Tuning a nanobody against a MerR family regulator

The starting design is a 113-residue nanobody set against a largely helical patch of a MerR family transcriptional regulator from Pseudomonadota. Every structure and binding change described here comes from computation, and none from measurement.

Target sequence: MYIGELAKRSGASARAIRLYESLGLLGQVQRQGSYRVYRDESVALVQMIRQALALGLRLAELAPVLNGDGEPDWDRLAALLAQKRASLRQEIARLERLDQELICIEAEIRACTDLQQRSPACEPVRSRHQQKDASVLETP

Starting nanobody: EVQLVESGGGVVQPGGSLRLSCVASRIFDRGGIMAWYRQTPGNQRDWLATIFGMGFAWYADSVKGRFTVSRDNAKNTVYLQMNSLRPEDTALYYCRDLGDDYWGQGTLVTVSS

This is the structural model for those sequences.
Amino acid sequence: MYIGELAKRSGASARAIRLYESLGLLGQVQRQGSYRVYRDESVALVQMIRQALALGLRLAELAPVLNGDGEPDWDRLAALLAQKRASLRQEIARLERLDQELICIEAEIRACTDLQQRSPACEPVRSRHQQKDASVLETP
Amino acid sequence: EVQLVESGGGVVQPGGSLRLSCVASRIFDRGGIMAWYRQTPGNQRDWLATIFGMGFAWYADSVKGRFTVSRDNAKNTVYLQMNSLRPEDTALYYCRDLGDDYWGQGTLVTVSS
């Protein structure tokens, strides 16, 4: 099939298909005159590449998986996916720590705001409260 | 930790059909890539089929046209439909989660008259 039919069947743009070919990810591509002729197996290869990219793999990482005799190296793909998952777990943990820091900062800001509301220099409300501390939040 | 449990193995006559299931014990990876393998005694595991999260599948030449892999992500389950079974299909069948590189315990398929 020509590149237009491959693009239609795989869902990839013609530009993406040419990029994948130039990187050697589509195996040997036959020519008929000046036109590239793709095999039916190329639909499956392009679809695999698209899904791997959607999972966050890079095209360069896929070359060792797809640089074989038509069949992907599933053991190498499994190793790449394991590495990607480990990296994602680390990033999730980092983001969770950052979120916790922001929660703490928000709590500190609320506490500061509450002190400002109670004290126009932390002056006591004249009701049941006895001792007011001199813990006055002052801004320059 | 993913646990994978295969089921559906059994004894079947040549030319028969069998459907294997692989159930993940925790949340099925939405982008997970699952595969089926088989092993005969004294040999390495042979790859049969791989299925991607979007349902796209890849097959070994030895089973193409006879075996079909499918998935039900809502049930955390991958299936292997095996048709036109032959005595050489007798093996222990495993599913594999490529993302976590995890294997099930296997389910035995015996094809004999």
């Amino acid at each position: 099939m020509y590149i237009g039919e491959l693009a239609k069947r795989s869902g990839a743009s013609a530009r993406a298909i040419r990029l994948y070919e130039s990187l050697g990810l589509l195996g040997q591509v036959q020519r008929q005159g000046s036109y590239r002729v793709y095999r039916d197996e190329s639909v499956a290869l392009v679809q695999m590449i698209r899904q791997a990219l959607a999972l966050g793999l890079r095209l360069a990482e896929l070359a060792p998986v797809l640089n074989g005799d038509g069949e992907p190296d599933w053991d190498r793909l499994a190793a790449l996916l394991a590495q990607k998952r480990a990296s994602l777990r680390q990033e999730i943990a980092r983001l969770e720590r950052l979120d916790q820091e922001l929660i703490c900062i928000e709590a500190e800001i609320r506490a500061c705001t509450d002190l400002q509301q109670r004290s126009p220099a932390c002056e006591p409300v004249r009701s049941r409260h006895q001792q007011k501390d001199a813990s006055v939040l002052e801004t320059p | 930790e993913v646990q994978l449990v295969e089921s559906g193995g059994g004894v079947v006559q040549p030319g028969g059909s069998l459907r294997l299931s692989c159930v993940a014990s925790r949340i099925f990876d939405r982008g997970g890539i699952m595969a089926w393998y088989r092993q005969t005694p004294g040999n390495q595991r042979d790859w049969l089929a791989t299925i991607f999260g979007m349902g796209f599948a890849w097959y070994a030449d030895s089973v193409k046209g006879r075996f079909t892999v499918s998935r039900d992500n809502a049930k955390n389950t991958v299936y292997l439909q095996m048709n036109s079974l032959r005595p050489e299909d007798t093996a222990l069948y495993y599913c594999r989660d490529l993302g976590d590189d995890y294997w099930g315990q296997g389910t035995l398929v015996t094809v004999s008259s």

Residues are numbered sequentially along each chain, without an antibody numbering scheme. The nanobody's framework W47, CDR2 residues T50, F52 and W58, and CDR3 residue L98 gather around the target's W74. Its F52, F56 and W58 also cover the target helix running from A44 to Q51. In CDR3, R96 and D100 form salt bridges with the target's D75 and R85 respectively, while R26 in CDR1 brings a like charge near R85.

What does R96→N in the nanobody's CDR3 do? Predicted affinity decreases sharply. Arginine pairs with the target's D75, whereas the asparagine candidate has no reliable placement on the target. Asparagine is shorter and neutral, so losing the salt bridge is the likely cause. The starting design remains the parent sequence, the running best on which each mutation is made.

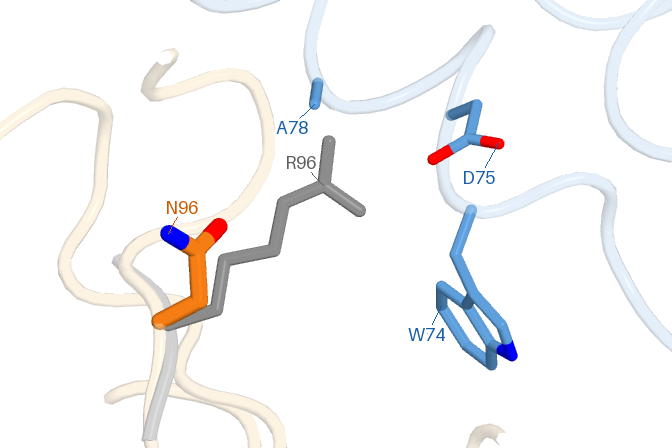
R96→N laid onto the earlier design's pose near target W74, D75 and A78, with the old side chain gray, the new one orange and target residues blue. These views use one predicted model apiece and draw its polar contacts as dashes; some don't hold up in repeat predictions, and the text doesn't count them.

How does I33→F in CDR1 fare? The modelled interaction gets stronger. Isoleucine only grazes the target's L55, L77 and L81, but phenylalanine settles against M48, Q51, L55, W74 and L77. The larger ring appears to fill a mostly hydrophobic space that isoleucine leaves open. Nearby, the nanobody's F52 trades target Q51 for A44 and Q47, and its Y37 gains a hydrogen bond to D75, while W47 leaves E71 and L98 leaves L77. F33 joins the parent sequence.

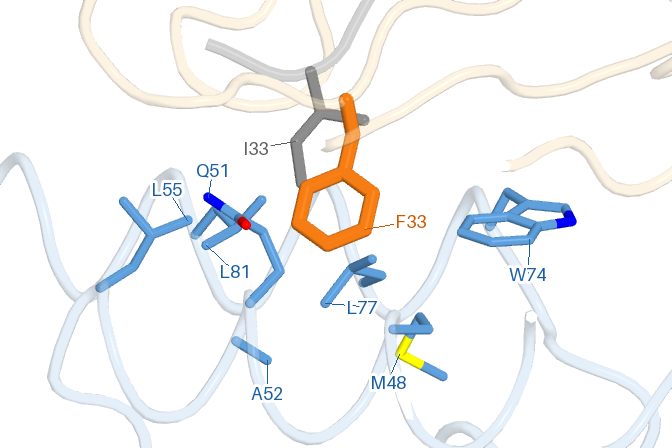
I33→F among target M48, Q51, L55, W74 and L77.

What follows from F33→R at the same position? This candidate scores far below the parent sequence. The ring's contacts with target M48, W74, L77 and their neighbours give way to an uncertain pose. Arginine would bring a charge into greasy surroundings with no acidic partner, which probably explains the drop. F33 stays.

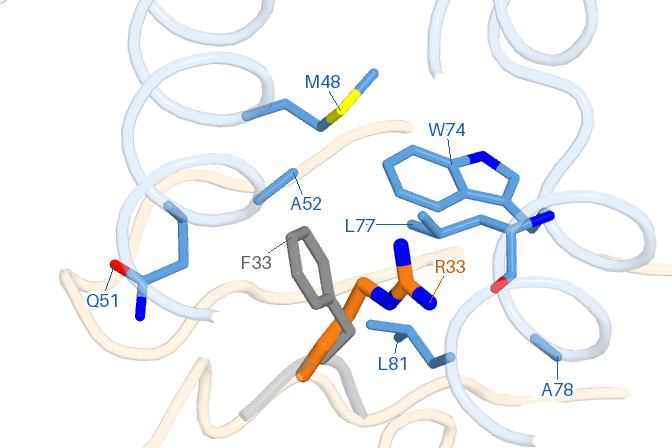
F33→R laid onto the earlier design's pose, with target M48, Q51, W74 and L77.

Does L98→I in CDR3 make a difference? It comes out behind in the prediction. Leucine rests against the target's W74 and A78, while isoleucine touches L77 and A78. The nanobody also loses the contacts of F33 with Q51, Y37 with D75 and F52 with W74. It gains a W47 contact with E71 and a backbone hydrogen bond from G99 to R85, evidently too little to compensate. Isoleucine branches closer to the backbone, which may keep it from reaching W74.

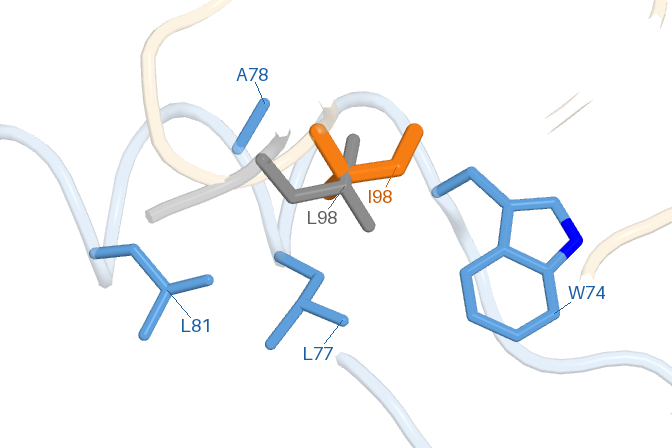
L98→I beside target W74, L77, A78 and L81.

And the smaller side chain of L98→V? Predicted affinity decreases here too. Valine likewise exchanges target W74 for L77 while keeping A78, and the nanobody's F33 again loses Q51. Both replacements are hydrophobic and branch early, suggesting that shape matters as well as greasiness. The parent sequence keeps L98.

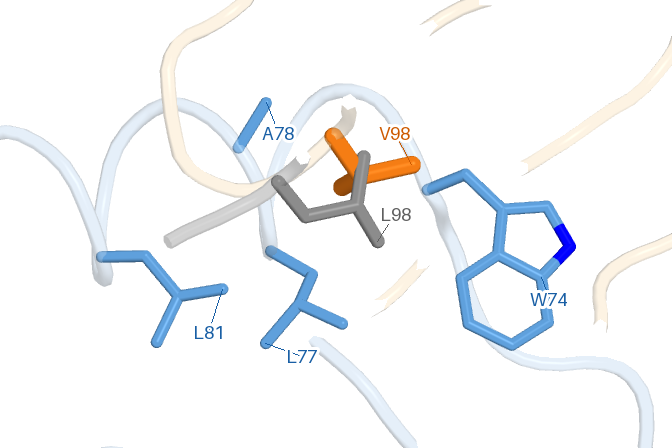
L98→V beside target W74, L77, A78 and L81.

Where does W58→F in CDR2 lead? The mutation is predicted to be advantageous. In the parent sequence, tryptophan lies against the target's E41, A44, L45, P72 and W74 and forms a hydrogen bond with E71. Phenylalanine gives up both glutamates, keeps the rest and adds M48. Elsewhere, the nanobody's W47 regains E71, while Y37, F52 and F56 lose D75, W74 and A44 respectively. A smaller, wholly nonpolar side chain may sit more comfortably in this hollow, even at the price of hydrogen bonds. F58 is carried forward alongside F33.

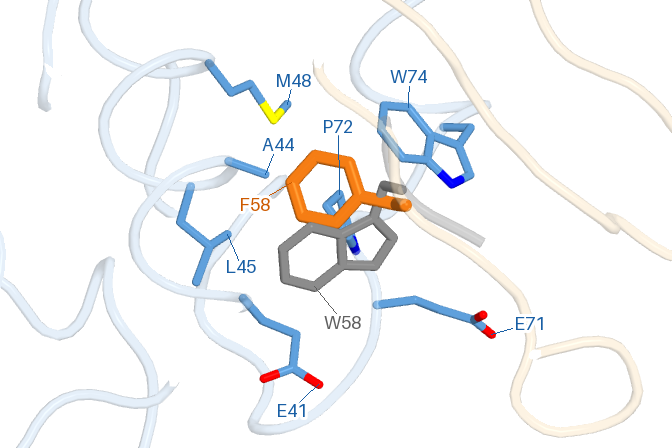
W58→F with target A44, L45, M48, E71, P72 and W74.

How does F33→L compare with this parent sequence? The modelled interaction gets weaker. Phenylalanine here spans the target's M48, Q51, W74 and L77, but leucine reaches only L77. The nanobody's F52 moves from A44 and Q47 to W74, and F56 picks up A44. Like the original isoleucine, leucine seems too small to bridge the site, so F33 is retained.

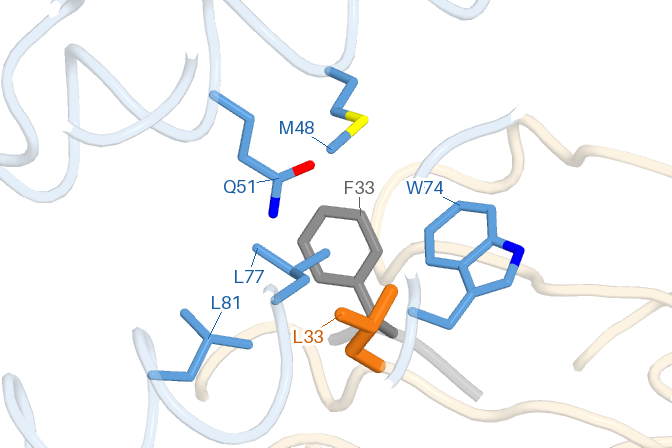
F33→L with target M48, Q51, W74 and L77.

What is the effect of T50→F in CDR2? It is predicted to be severely damaging. Threonine sits directly against the target's W74, and with phenylalanine no dependable pose emerges. Position 50 is already surrounded by bulky interface residues, so another ring probably crowds the site. T50 remains.

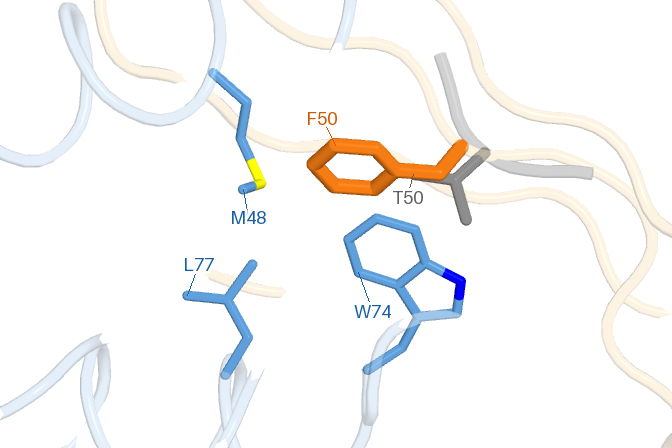
T50→F near target M48, W74 and L77.

Does R96→N behave differently with F33 and F58 in place? No, it again scores far below the parent sequence. Without the arginine that pairs with target D75, the complex cannot be modelled with confidence. The revised hydrophobic contacts apparently cannot substitute for that salt bridge.

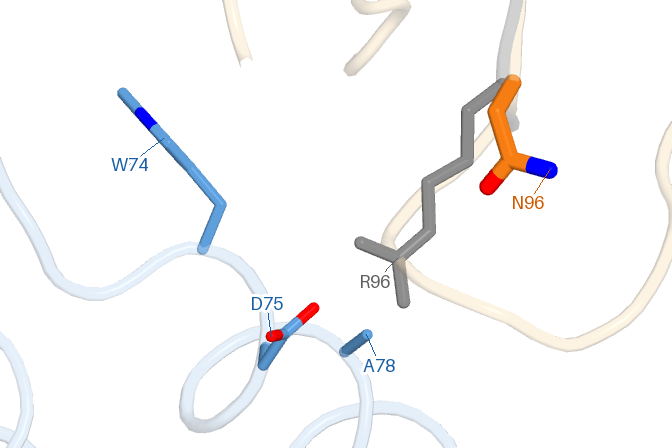
R96→N laid onto the earlier design's pose, beside target W74, D75 and A78.

What happens when the ring is replaced in F58→I? Predicted affinity is about unchanged. Isoleucine keeps the target's A44, L45, M48 and W74 and loses P72, while the nanobody's F33 exchanges W74 for L55. Position 58 thus seems to need a hydrophobe of moderate size, aromatic or not. With no clear gain, F58 stays.

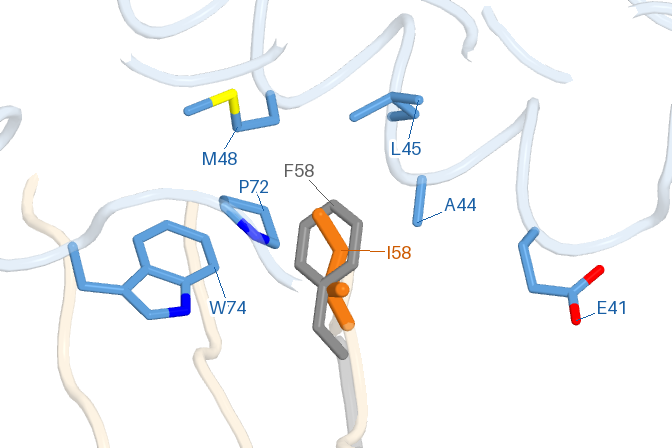
F58→I among target A44, L45, M48, P72 and W74.

What does the added methyl of G32→A in CDR1 do? It is predicted to be tolerated. Glycine only brushes the target's Q51, and alanine makes no lasting contact. The neighbouring F33 loses its contact with target W74 at no apparent cost. Position 32 seems peripheral, and the parent sequence is kept.

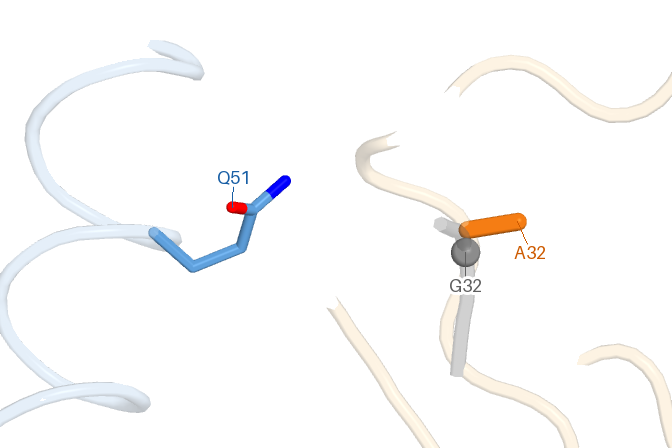
G32→A near target Q51.

How about removing a CDR1 side chain with R30→G? The candidate scores level with the parent sequence. Arginine has no persistent partner on the target, and glycine comes only lightly against Q51. Unlike R96, this arginine has no salt bridge to lose, which would explain the indifference. The mutation is not adopted.

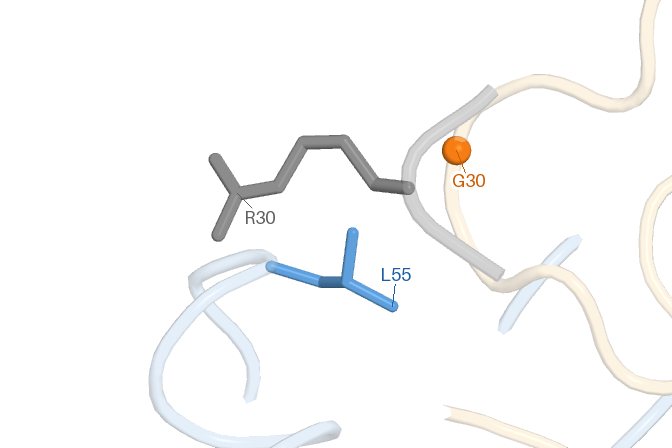
R30→G near target L55, with the old binder laid onto the new pose.

Does G31→A, also in CDR1, change the result? The modelled interaction stays about as strong. Glycine's backbone hydrogen bond to the target's Q51 is replaced by alanine's contact with L55. The polar loss and nonpolar gain may cancel, or both may matter little. G31 is retained.

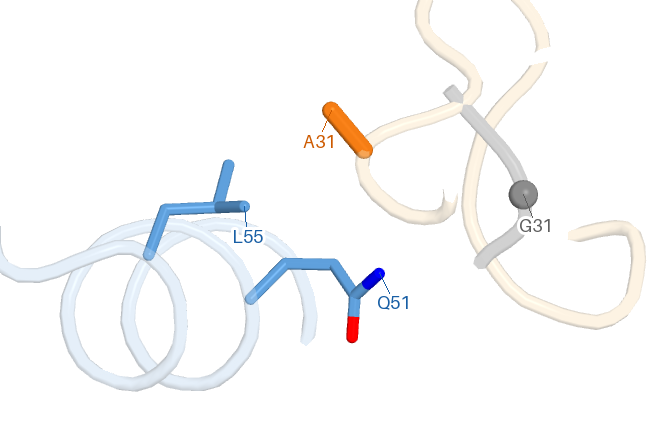
G31→A with target Q51 and L55, the old binder laid onto the new pose.

Back in CDR3, what comes of R96→V? It falls far behind in the prediction. The salt bridge to target D75 is gone, and the nanobody finds no convincing position. A short hydrocarbon side chain has no way to pair with a carboxylate, so this fits the reading of the asparagine results.

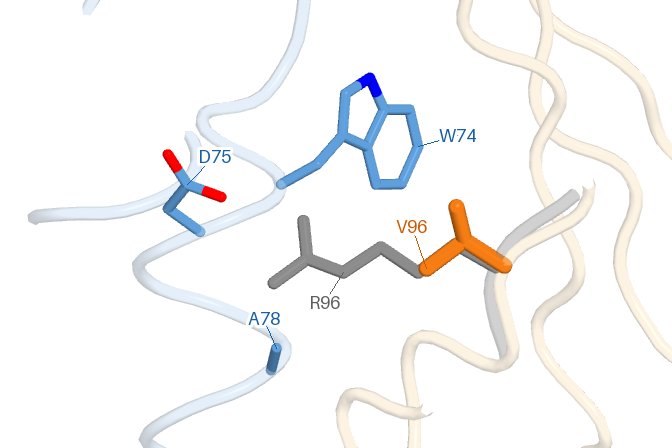
R96→V laid onto the earlier design's pose, near target W74, D75 and A78.

Is the answer different for the larger R96→Y? Predicted affinity again decreases steeply. Tyrosine offers length and a hydroxyl that could in principle bond to target D75, yet the pose is unresolved. Asparagine, valine and tyrosine all lack arginine's positive charge, which points to charge pairing as the requirement. R96 stays.

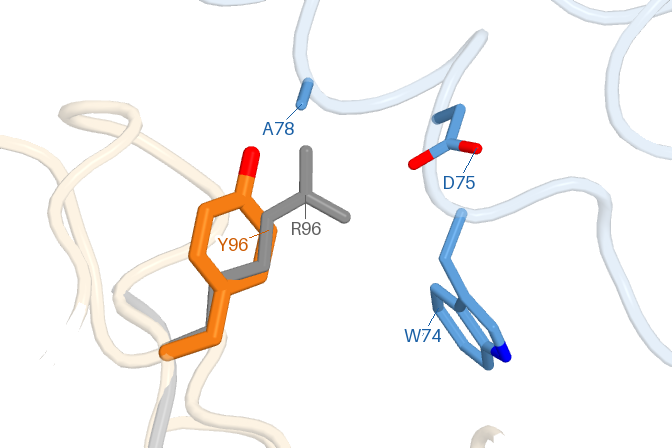
R96→Y laid onto the earlier design's pose, near target W74, D75 and A78.

What does extra bulk do in L98→W? The modelled interaction gets much weaker. Leucine fits against the target's W74 and A78, but the tryptophan candidate has no trustworthy pose. The indole is probably too large for the space against this helix. Together with isoleucine and valine, it suggests a site closely matched to leucine, which is kept.

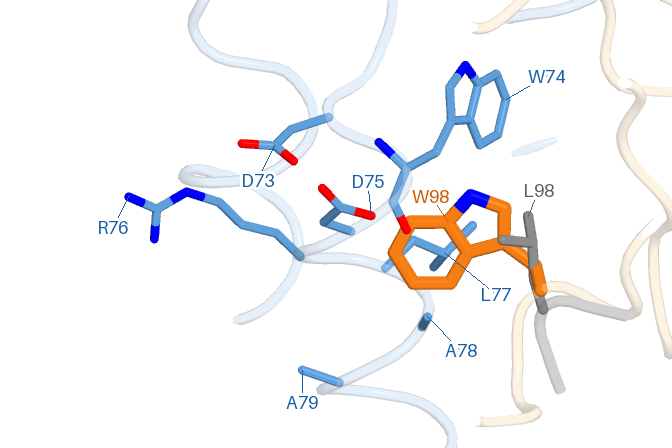
L98→W laid onto the earlier design's pose, with target W74, D75, L77 and A78.

How does G99→D, next door in CDR3, turn out? It comes out even in the prediction. Glycine skims the target's L81, A82 and R85. Aspartate forms a backbone hydrogen bond to R85, while the nanobody's L98 loses A78. The added acid makes no salt bridge, perhaps because the nanobody's D100 already pairs with R85. The parent sequence is unchanged.

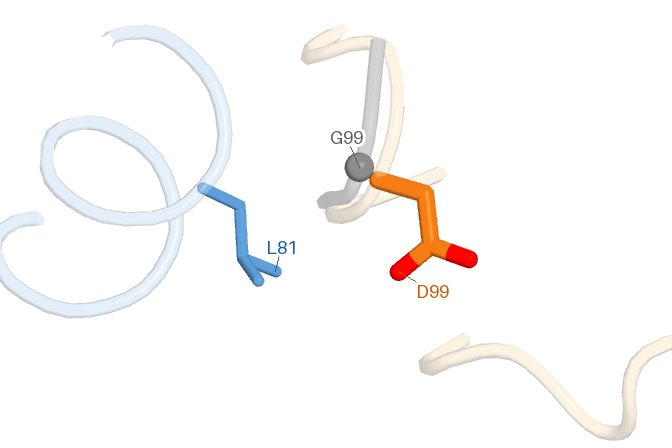
G99→D near target L81.

What does F52→S in CDR2 bring? The mutation is predicted to be damaging. Phenylalanine covers the target's A44, Q47 and M48, whereas serine offers only a hydrogen bond to Q51. The nanobody's F33 also loses W74, but that happens harmlessly in other candidates. The likelier cause is that a small polar contact cannot replace the surface the ring buries. F52 stays.

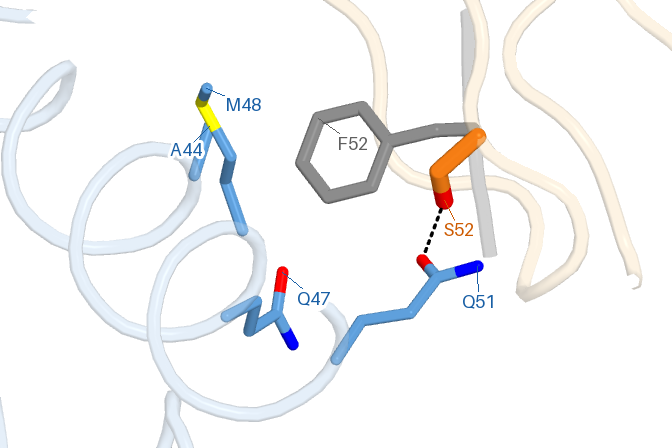
F52→S with target A44, Q47, M48 and Q51.

The best design overall carries I33→F/W58→F and scores far above the start, although its interface is predicted with only moderate confidence.

Final nanobody: EVQLVESGGGVVQPGGSLRLSCVASRIFDRGGFMAWYRQTPGNQRDWLATIFGMGFAFYADSVKGRFTVSRDNAKNTVYLQMNSLRPEDTALYYCRDLGDDYWGQGTLVTVSS

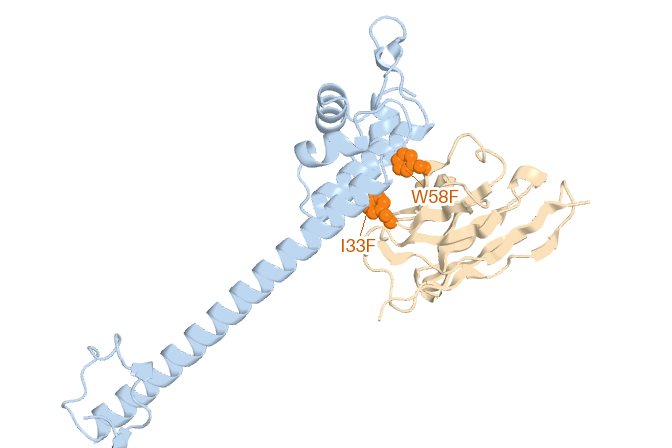
The final complex, with the target pale blue, the nanobody pale orange and the side chains of I33→F/W58→F as orange spheres.

Against this target, the predictions favor a closely fitted hydrophobic surface around its W74 and M48, together with a charged partner for its D75. On the nanobody, that means phenylalanine at 33 and 52, phenylalanine or isoleucine at 58, compact threonine at 50, leucine at 98 and arginine at 96. The final model also has nanobody W47 and F56 lying against the target, and D100 and K64 paired with target R85 and E41, but no mutation tests these. Nanobody positions 30, 31, 32 and 99 accept the substitutions tried without predicted gain. The changes to avoid are a neutral residue at 96, a charged or smaller one at 33, a small polar one at 52, large rings at 50 or 98, and early branching at 98.